The starting design is a 78-residue minibinder against RsfS, the ribosomal silencing factor of Actinomycetota.

Target sequence: MPATKKAIEVANIAAAAAAEKLAENIIALDVTEPMPLTDVFLLASGRNERQVAAIADEIELKLHEAGIKYLRREGKETGRWILLDFGDVICHVMHEEDRMYYSLERLWKDCPVVKLDAVPTA

Starting design: HPKESREEIVDMLEKWADRIIKVGGDEVVDDVKEILNIAKDKLEKGEKELVLPVNDDWPIDVLMYAHQVKRFMDNYFN

Here is the predicted structure of the unmutated complex.
Amino acid sequence: MPATKKAIEVANIAAAAAAEKLAENIIALDVTEPMPLTDVFLLASGRNERQVAAIADEIELKLHEAGIKYLRREGKETGRWILLDFGDVICHVMHEEDRMYYSLERLWKDCPVVKLDAVPTA
Amino acid sequence: HPKESREEIVDMLEKWADRIIKVGGDEVVDDVKEILNIAKDKLEKGEKELVLPVNDDWPIDVLMYAHQVKRFMDNYFN
Repeated sequence: MPATKKAIEVANIAAAAAAEKLAENIIALDVTEPMPLTDVFLLASGRNERQVAAIADEIELKLHEAGIKYLRREGKETGRWILLDFGDVICHVMHEEDRMYYSLERLWKDCPVVKLDAVPTA
Repeated sequence: HPKESREEIVDMLEKWADRIIKVGGDEVVDDVKEILNIAKDKLEKGEKELVLPVNDDWPIDVLMYAHQVKRFMDNYFN
């Protein structure tokens, strides 16, 4: 069962927010098959801890303006990884050096990439 | 979301653990199994509070599993 239209809308808002803060490697994965209670993982990268925080803060702000509050915000003490849990959508914002892009894609290789209308293919 | 039964949650957590272990191999197996066993024990005993050992040094794969376990437990217990 694919990600719901609502989850994709949330992911698009989050992706647009990340793009506004110049996040790199923005990707959304439909994880509904292997992960119950979660539809989409959104991944985004920043070049430094300040940008990682700015990306996460913008995602939080834009979704809050759309009436969607996070359930949980977590992260490493270094500030190099921040997790925002919006229920059906979970956002991971990582420092580019800590981005395990290949490992994450290998882990979810059977999961479809969600087309993000808010993020043109760059 | 409809509330899943205890057995359905355990099955889902086991399938997810198997996926992580299949990709991550020996480097993640002990940590993933520890998290899974803690969750299964809490579910069996009906205990609502899940206290996972927090290890900032865990690979992101293990941290993601731990977070997903918290989400399942929170959903089951409200």

The binder lays its third helix across the target's strands. Along that helix, Ile60, Leu63 and Met64 meet a largely hydrophobic surface, while His67 and Arg71 engage target Asp85. The first helix reaches target Leu107, Trp108 and the loop around Pro36.

All structures and binding effects described here are computed predictions, and none has been measured. Each design is made from the best one so far, called the template, and compared with it.

## Design 1: N75S

N75S is predicted to be neutral, so the template is unchanged. Asn75, near the end of the binder's third helix, rests against target Leu37, which the shorter serine only grazes. This peripheral contact seems to contribute little.

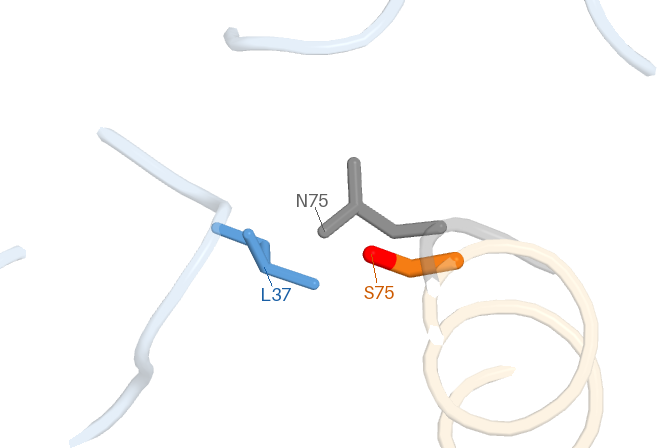
N75S beside target Leu37, with the old side chain in gray, the new one in orange and the target in blue. Only one of the repeated predictions is pictured each time, with dashes for its possible hydrogen bonds; some don't hold up in repeat predictions, and the text doesn't count them.

## Design 2: W16L

In the first helix, W16L is predicted to be beneficial, and it enters the template. Trp16 touches target Pro34, Met35 and Trp108, and leucine keeps the latter two. A lost contact does not explain a gain, but a smaller hydrophobic side chain may fit more easily between these residues.

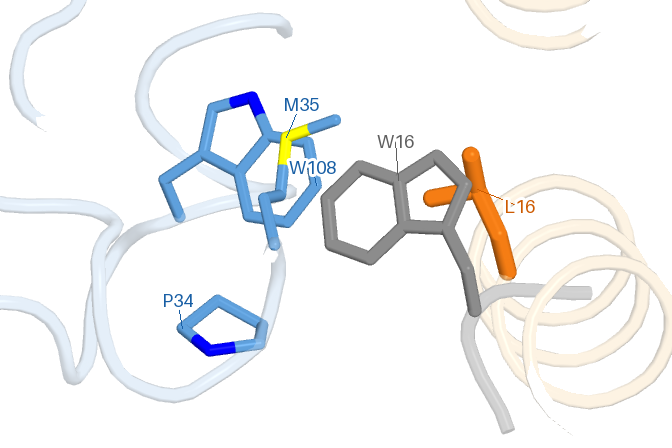
W16L with target Pro34, Met35 and Trp108.

## Design 3: L63R

L63R is predicted to be deleterious and is dropped. Leucine lies against target Lys76 and Trp81, whereas arginine keeps only Trp81. Binder Asp56 and Trp58 also lose their hydrogen bonds to target Glu77 and Lys76. A long, positively charged side chain probably fits poorly beside the lysine and unsettles the neighboring loop.

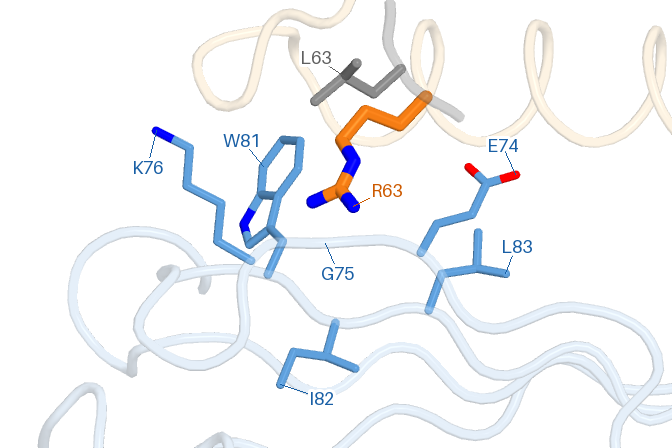
L63R among target residues including Lys76, Trp81 and Leu83.

## Design 4: D56E and R71K

Together, D56E and R71K are predicted to be neutral, and the template stands. Glu56 retains a hydrogen bond to the backbone of target Glu77 but brings the two negative charges close. Lys71 preserves arginine's salt bridge to target Asp85 and its bond to the Gly87 backbone, while giving up hydrogen bonds to Leu37 and Thr38. Both edits conserve charge, which may be why they are tolerated.

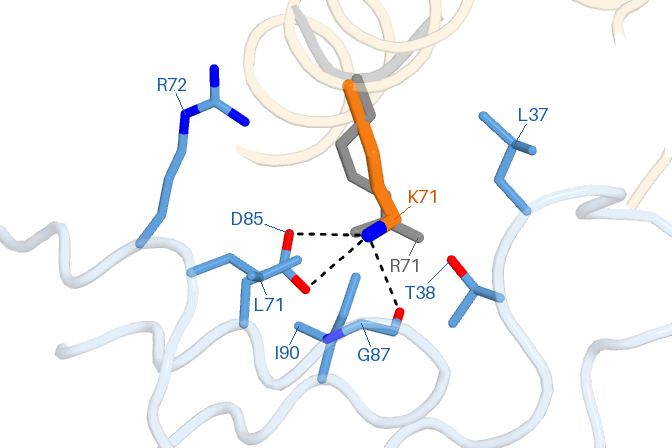
R71K with target residues including Leu37, Thr38, Asp85 and Gly87.

## Design 5: E4L and R71K

Pairing E4L with R71K is predicted to be beneficial, and both are carried forward. Glu4 has no lasting contact with the target, but leucine offers a nonpolar partner to target Leu37. Lys71 also touches Leu37 and keeps the Asp85 salt bridge. Nearby, binder His1 gains hydrogen bonds to target Asp39 and the Pro36 backbone. Better coverage of this loop plausibly helps, though neither edit is tested alone.

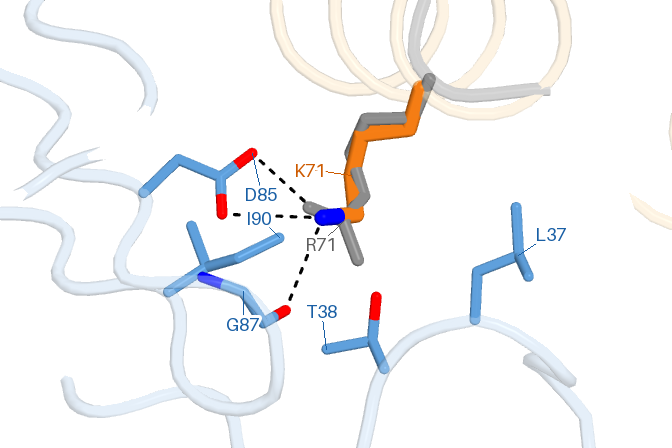
R71K with target Leu37, Thr38, Asp85, Gly87 and Ile90.

## Design 6: I60W and K71Q

The combination of I60W and K71Q is predicted to be deleterious, so neither is kept. Ile60 sits against target Trp81, while the bulkier tryptophan meets Tyr102 and Leu104 instead. Gln71 hydrogen-bonds to target Thr38 and Gly87 but, being uncharged, cannot form the Asp85 salt bridge. Either the shifted packing or the lost charge could be responsible.

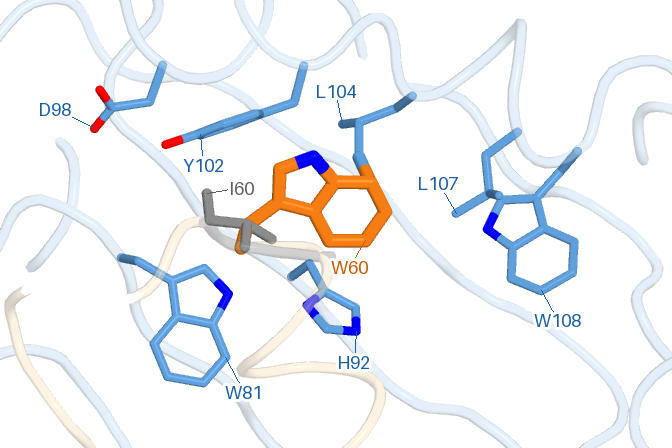
I60W among target residues including Trp81, Tyr102 and Leu104.

## Design 7: Q68I

Q68I is predicted to be neutral, and glutamine stays. Both side chains lean on target Met35 from the third helix, suggesting that this spot accepts polar and nonpolar residues alike. Binder Met64 loses touch with target Phe41 at no evident cost.

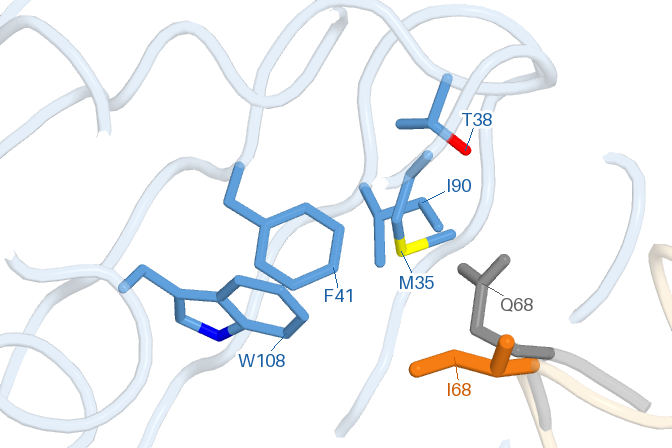
Q68I near target Met35, Thr38, Phe41, Ile90 and Trp108.

## Design 8: H1W and V23I

H1W with V23I is predicted to be deleterious and is set aside. At the binder's N-terminus, His1 hydrogen-bonds to target Pro36, Asp39 and Asp88. Tryptophan lies along the Pro36 loop and keeps only the Asp88 bond. In the first helix, Ile23 adds target Ser103 and Arg106 to valine's contact with Leu107. Touching more of the target does not guarantee a better fit, and the two effects cannot be separated here.

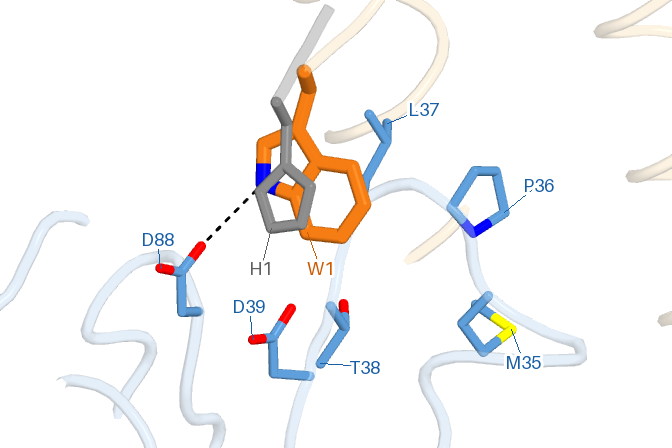
H1W beside the target loop from Met35 to Asp39, and Asp88.

## Design 9: H1F and F72L

Made together, H1F and F72L are predicted to be deleterious, leaving the template as it is. Phe1 touches target Leu37 and Asp88 without any of histidine's hydrogen bonds. Leu72 keeps the contacts that Phe72 makes with target Pro36 and Leu37. A large nonpolar ring against an aspartate may be unfavorable, although the second edit could also contribute.

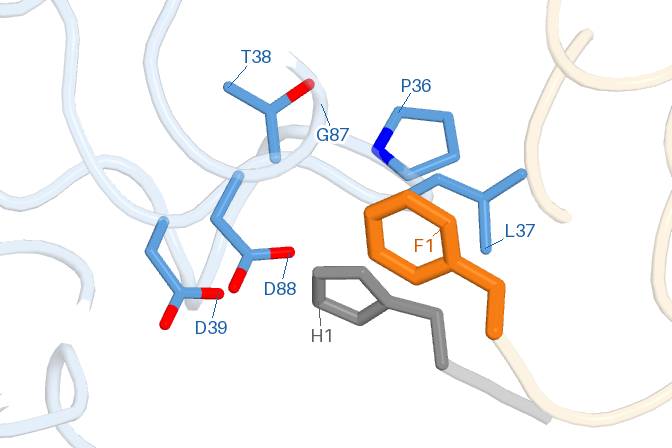
H1F with target residues including Leu37, Asp39 and Asp88.

## Design 10: H1E

On its own, H1E is predicted to be neutral, and histidine is retained. Glutamate makes no persistent contact, perhaps because target Asp39 and Asp88 repel it. Histidine's hydrogen bonds therefore appear dispensable, and their loss alone is unlikely to explain the previous two results.

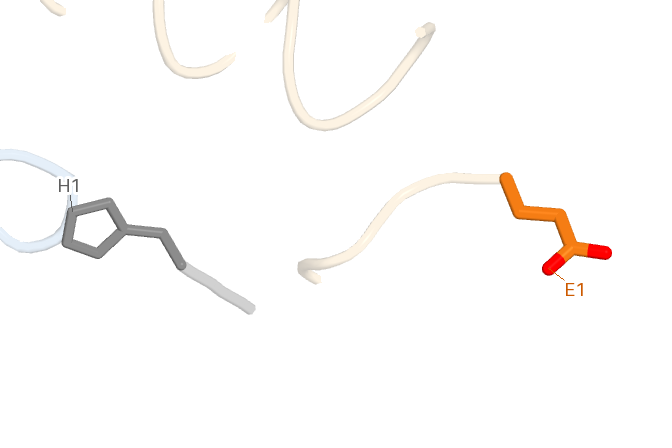
H1E, with the old binder laid onto the new pose and no target residue close enough to draw.

## Design 11: W58T and F72A

W58T and F72A are jointly predicted to be beneficial, and this design becomes the template. Binder position 58 bonds to target Lys76 through its backbone, so threonine can do what tryptophan does. Ala72 gives up most of phenylalanine's contact with target Pro36 and Leu37, while binder Met12 now reaches Leu37. Shedding bulk may let the binder settle better, but the contacts do not show which edit helps.

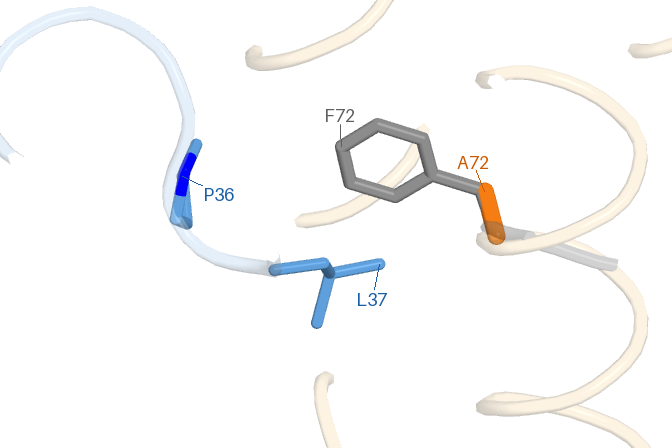
F72A beside target Pro36 and Leu37.

## Design 12: H1I and R19E

H1I plus R19E is predicted to be deleterious, and both are discarded. Ile1 stays against target Leu37, Thr38 and Asp88 but forms no hydrogen bonds. Arg19, in the first helix, lies along target Pro34, Leu107 and Trp108, bonds to the Leu107 backbone and pairs with Asp110. Glutamate merely brushes Leu107. The charge reversal is a plausible cost, though it is not isolated.

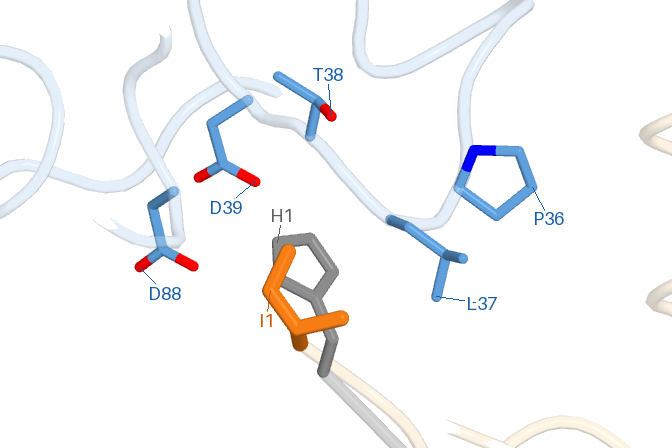
H1I with target Pro36, Leu37, Thr38, Asp39 and Asp88.

## Design 13: H1Y

The single edit H1Y is predicted to be deleterious, so His1 remains. Tyrosine covers target Pro36 through Thr38 and, like histidine, bonds to Asp39, but binder Ile20 loses contact with target Leu107. Since a disengaged glutamate is tolerated, the trouble may come from pressing a bulky or nonpolar group into this site and shifting the binder elsewhere.

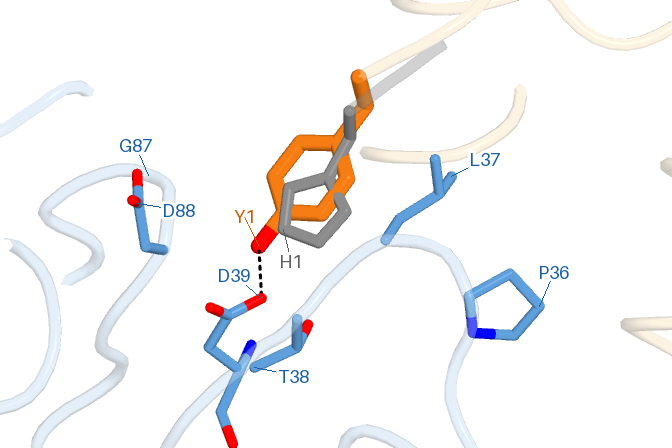
H1Y with target Pro36 through Asp39, Gly87 and Asp88.

## Design 14: L63F

L63F is predicted to be deleterious and is not adopted. Phenylalanine keeps leucine's contact with target Lys76 but loses Trp81, and the salt bridge from binder Arg19 to target Asp110 disappears. With both arginine and phenylalanine disfavored, position 63 seems to need leucine's size and shape as well as its nonpolar character.

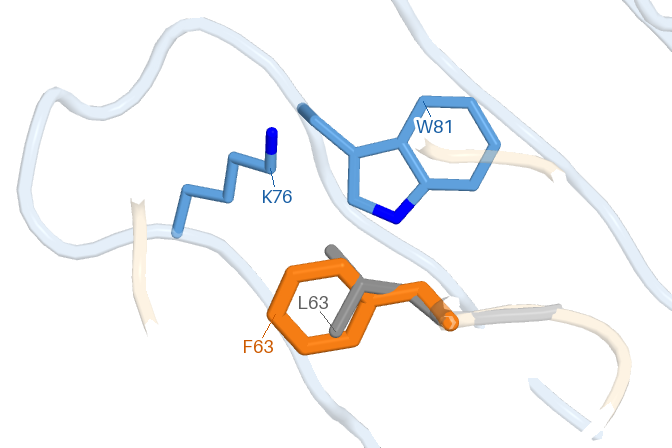
L63F beside target Lys76 and Trp81.

## Design 15: I60L and M64R

Combining I60L and M64R is predicted to be deleterious, and the template holds. Leu60 keeps target Trp81 and Met94 and adds Tyr102. Met64 nestles among target Phe41, His92, Leu104 and Trp108, whereas arginine leaves Phe41 and Trp108 and bonds to the Tyr102 backbone. The binder's loop also loses its backbone bonds to target Lys76. Placing a charge in a hydrophobic patch is the likelier cause, though this remains an inference.

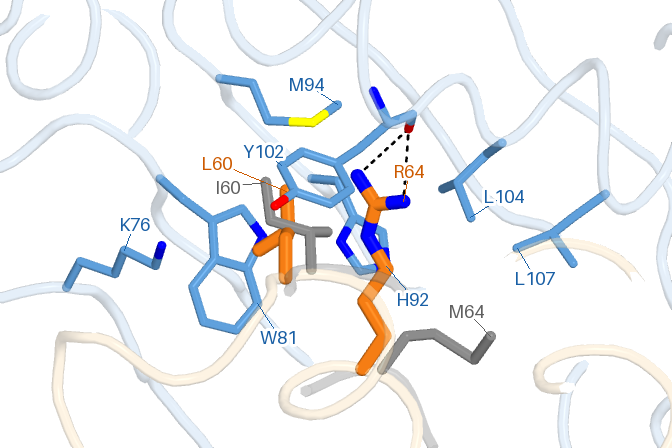
M64R and I60L among target residues including Trp81, His92, Met94 and Tyr102.

## Design 16: L16V and D56H

As a pair, L16V and D56H are predicted to be deleterious, and neither goes forward. Val16 touches target Met35 in place of leucine's partner, Trp108. Asp56 hydrogen-bonds with target Lys76 and Glu77, while histidine makes only glancing contact with Lys76. Two separate parts of the interface change, and either could account for the result.

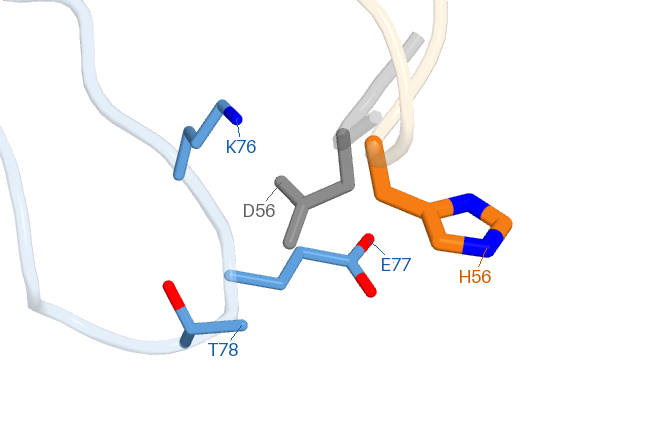
D56H beside target Lys76, Glu77 and Thr78.

## Design 17: V23Q and D61L

V23Q with D61L is predicted to be neutral, so the template is kept. Gln23 adds hydrogen bonds to the target backbone at Tyr102, Ser103 and Leu107. Leu61 settles against target Tyr102, Leu104 and Leu107, a surface that aspartate hardly reaches. These gains may be offset elsewhere, as binder Asp56 and Gln68 lose hydrogen bonds to target Lys76 and Thr38.

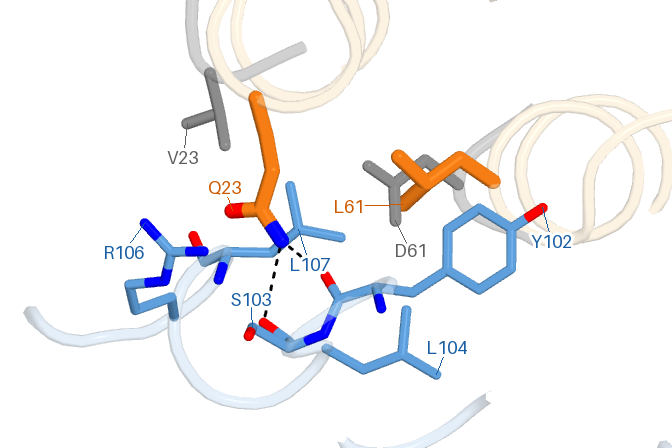
V23Q and D61L with target Tyr102, Ser103, Leu104, Arg106 and Leu107.

## Design 18: H67R and D74W

H67R and D74W together are predicted to be strongly deleterious and are rejected. His67 fits against target Leu83 and Ile90 and bonds to Asp85, but arginine turns toward Glu74 and Trp81. Trp74 touches target Leu71 and Arg72, without aspartate's salt bridge to the latter. The binder's loop also loses its hydrogen bonds to target Lys76 and Glu77. Disrupting several polar anchors at once may explain the size of the drop.

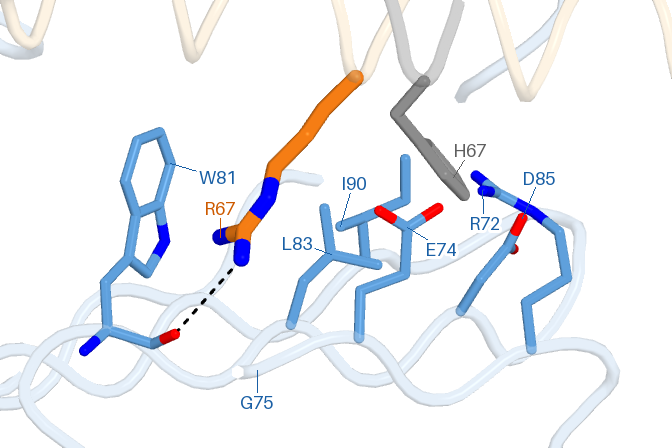
H67R among target residues including Glu74, Trp81, Leu83 and Asp85.

## Design 19: D56Y and I60Y

D56Y with I60Y is predicted to be deleterious, and the template is unchanged. Tyr56 keeps its backbone bond to target Lys76 but loses Glu77. Tyr60 reaches beyond isoleucine's partners and bonds to target Asp98. Meanwhile, binder Arg19 and Ile20 no longer rest on target Leu107, and binder Met64 leaves target His92. The larger rings may make local contacts at the expense of the overall fit.

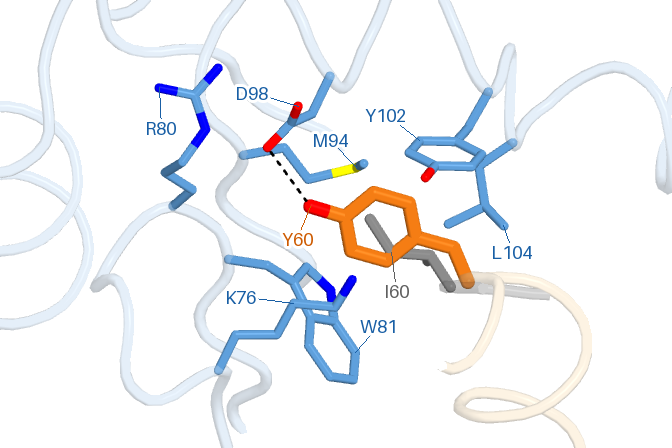
I60Y among target residues including Trp81, Met94, Asp98 and Tyr102.

## The whole interface

The best design overall is design 11, which carries E4L, W16L, W58T, R71K and F72A. Together these edits are predicted to be strongly beneficial relative to the start, and the interface is modelled with confidence.

Final sequence: HPKLSREEIVDMLEKLADRIIKVGGDEVVDDVKEILNIAKDKLEKGEKELVLPVNDDTPIDVLMYAHQVKKAMDNYFN

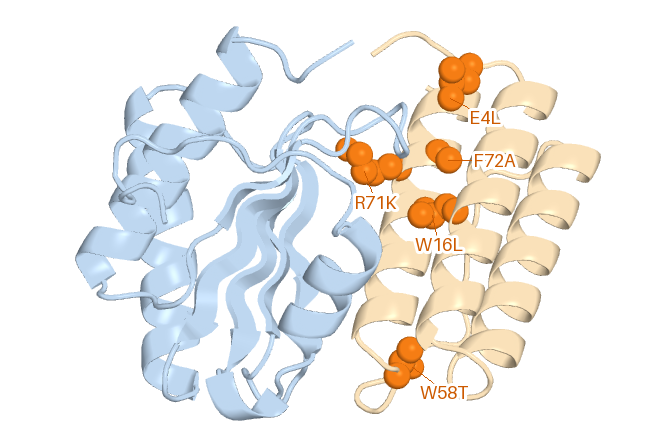
The final complex, with the target in pale blue, the binder in pale orange and side chains that differ from the start as orange spheres.

The predictions favor a third helix with medium-sized hydrophobic side chains at positions 60, 63 and 64, covering the target surface around Trp81, Met94 and Phe41. Farther along, they favor complementary polar groups: histidine at 67 and a positive charge at 71 for target Asp85, and aspartate at 74 for target Arg72. In the first helix, the preferred arrangement has Leu16 against target Trp108 and Arg19 reaching target Asp110. The binder's loop holds target Lys76 and Glu77 through an acidic residue at 56 and the backbone at 58. Around target Leu37, the favored designs have leucine at binder position 4 and need no large side chain at 72. Several of these preferences rest on paired edits and are less certain for that.

The predictions disfavor aromatic or arginine replacements in the hydrophobic center, bulky nonpolar residues at position 1, and combinations that remove the existing salt bridges. Binder positions 68 and 75 appear more forgiving. Across this surface, side chains that fit without displacing their neighbors tend to be favored over those that simply touch more of the target.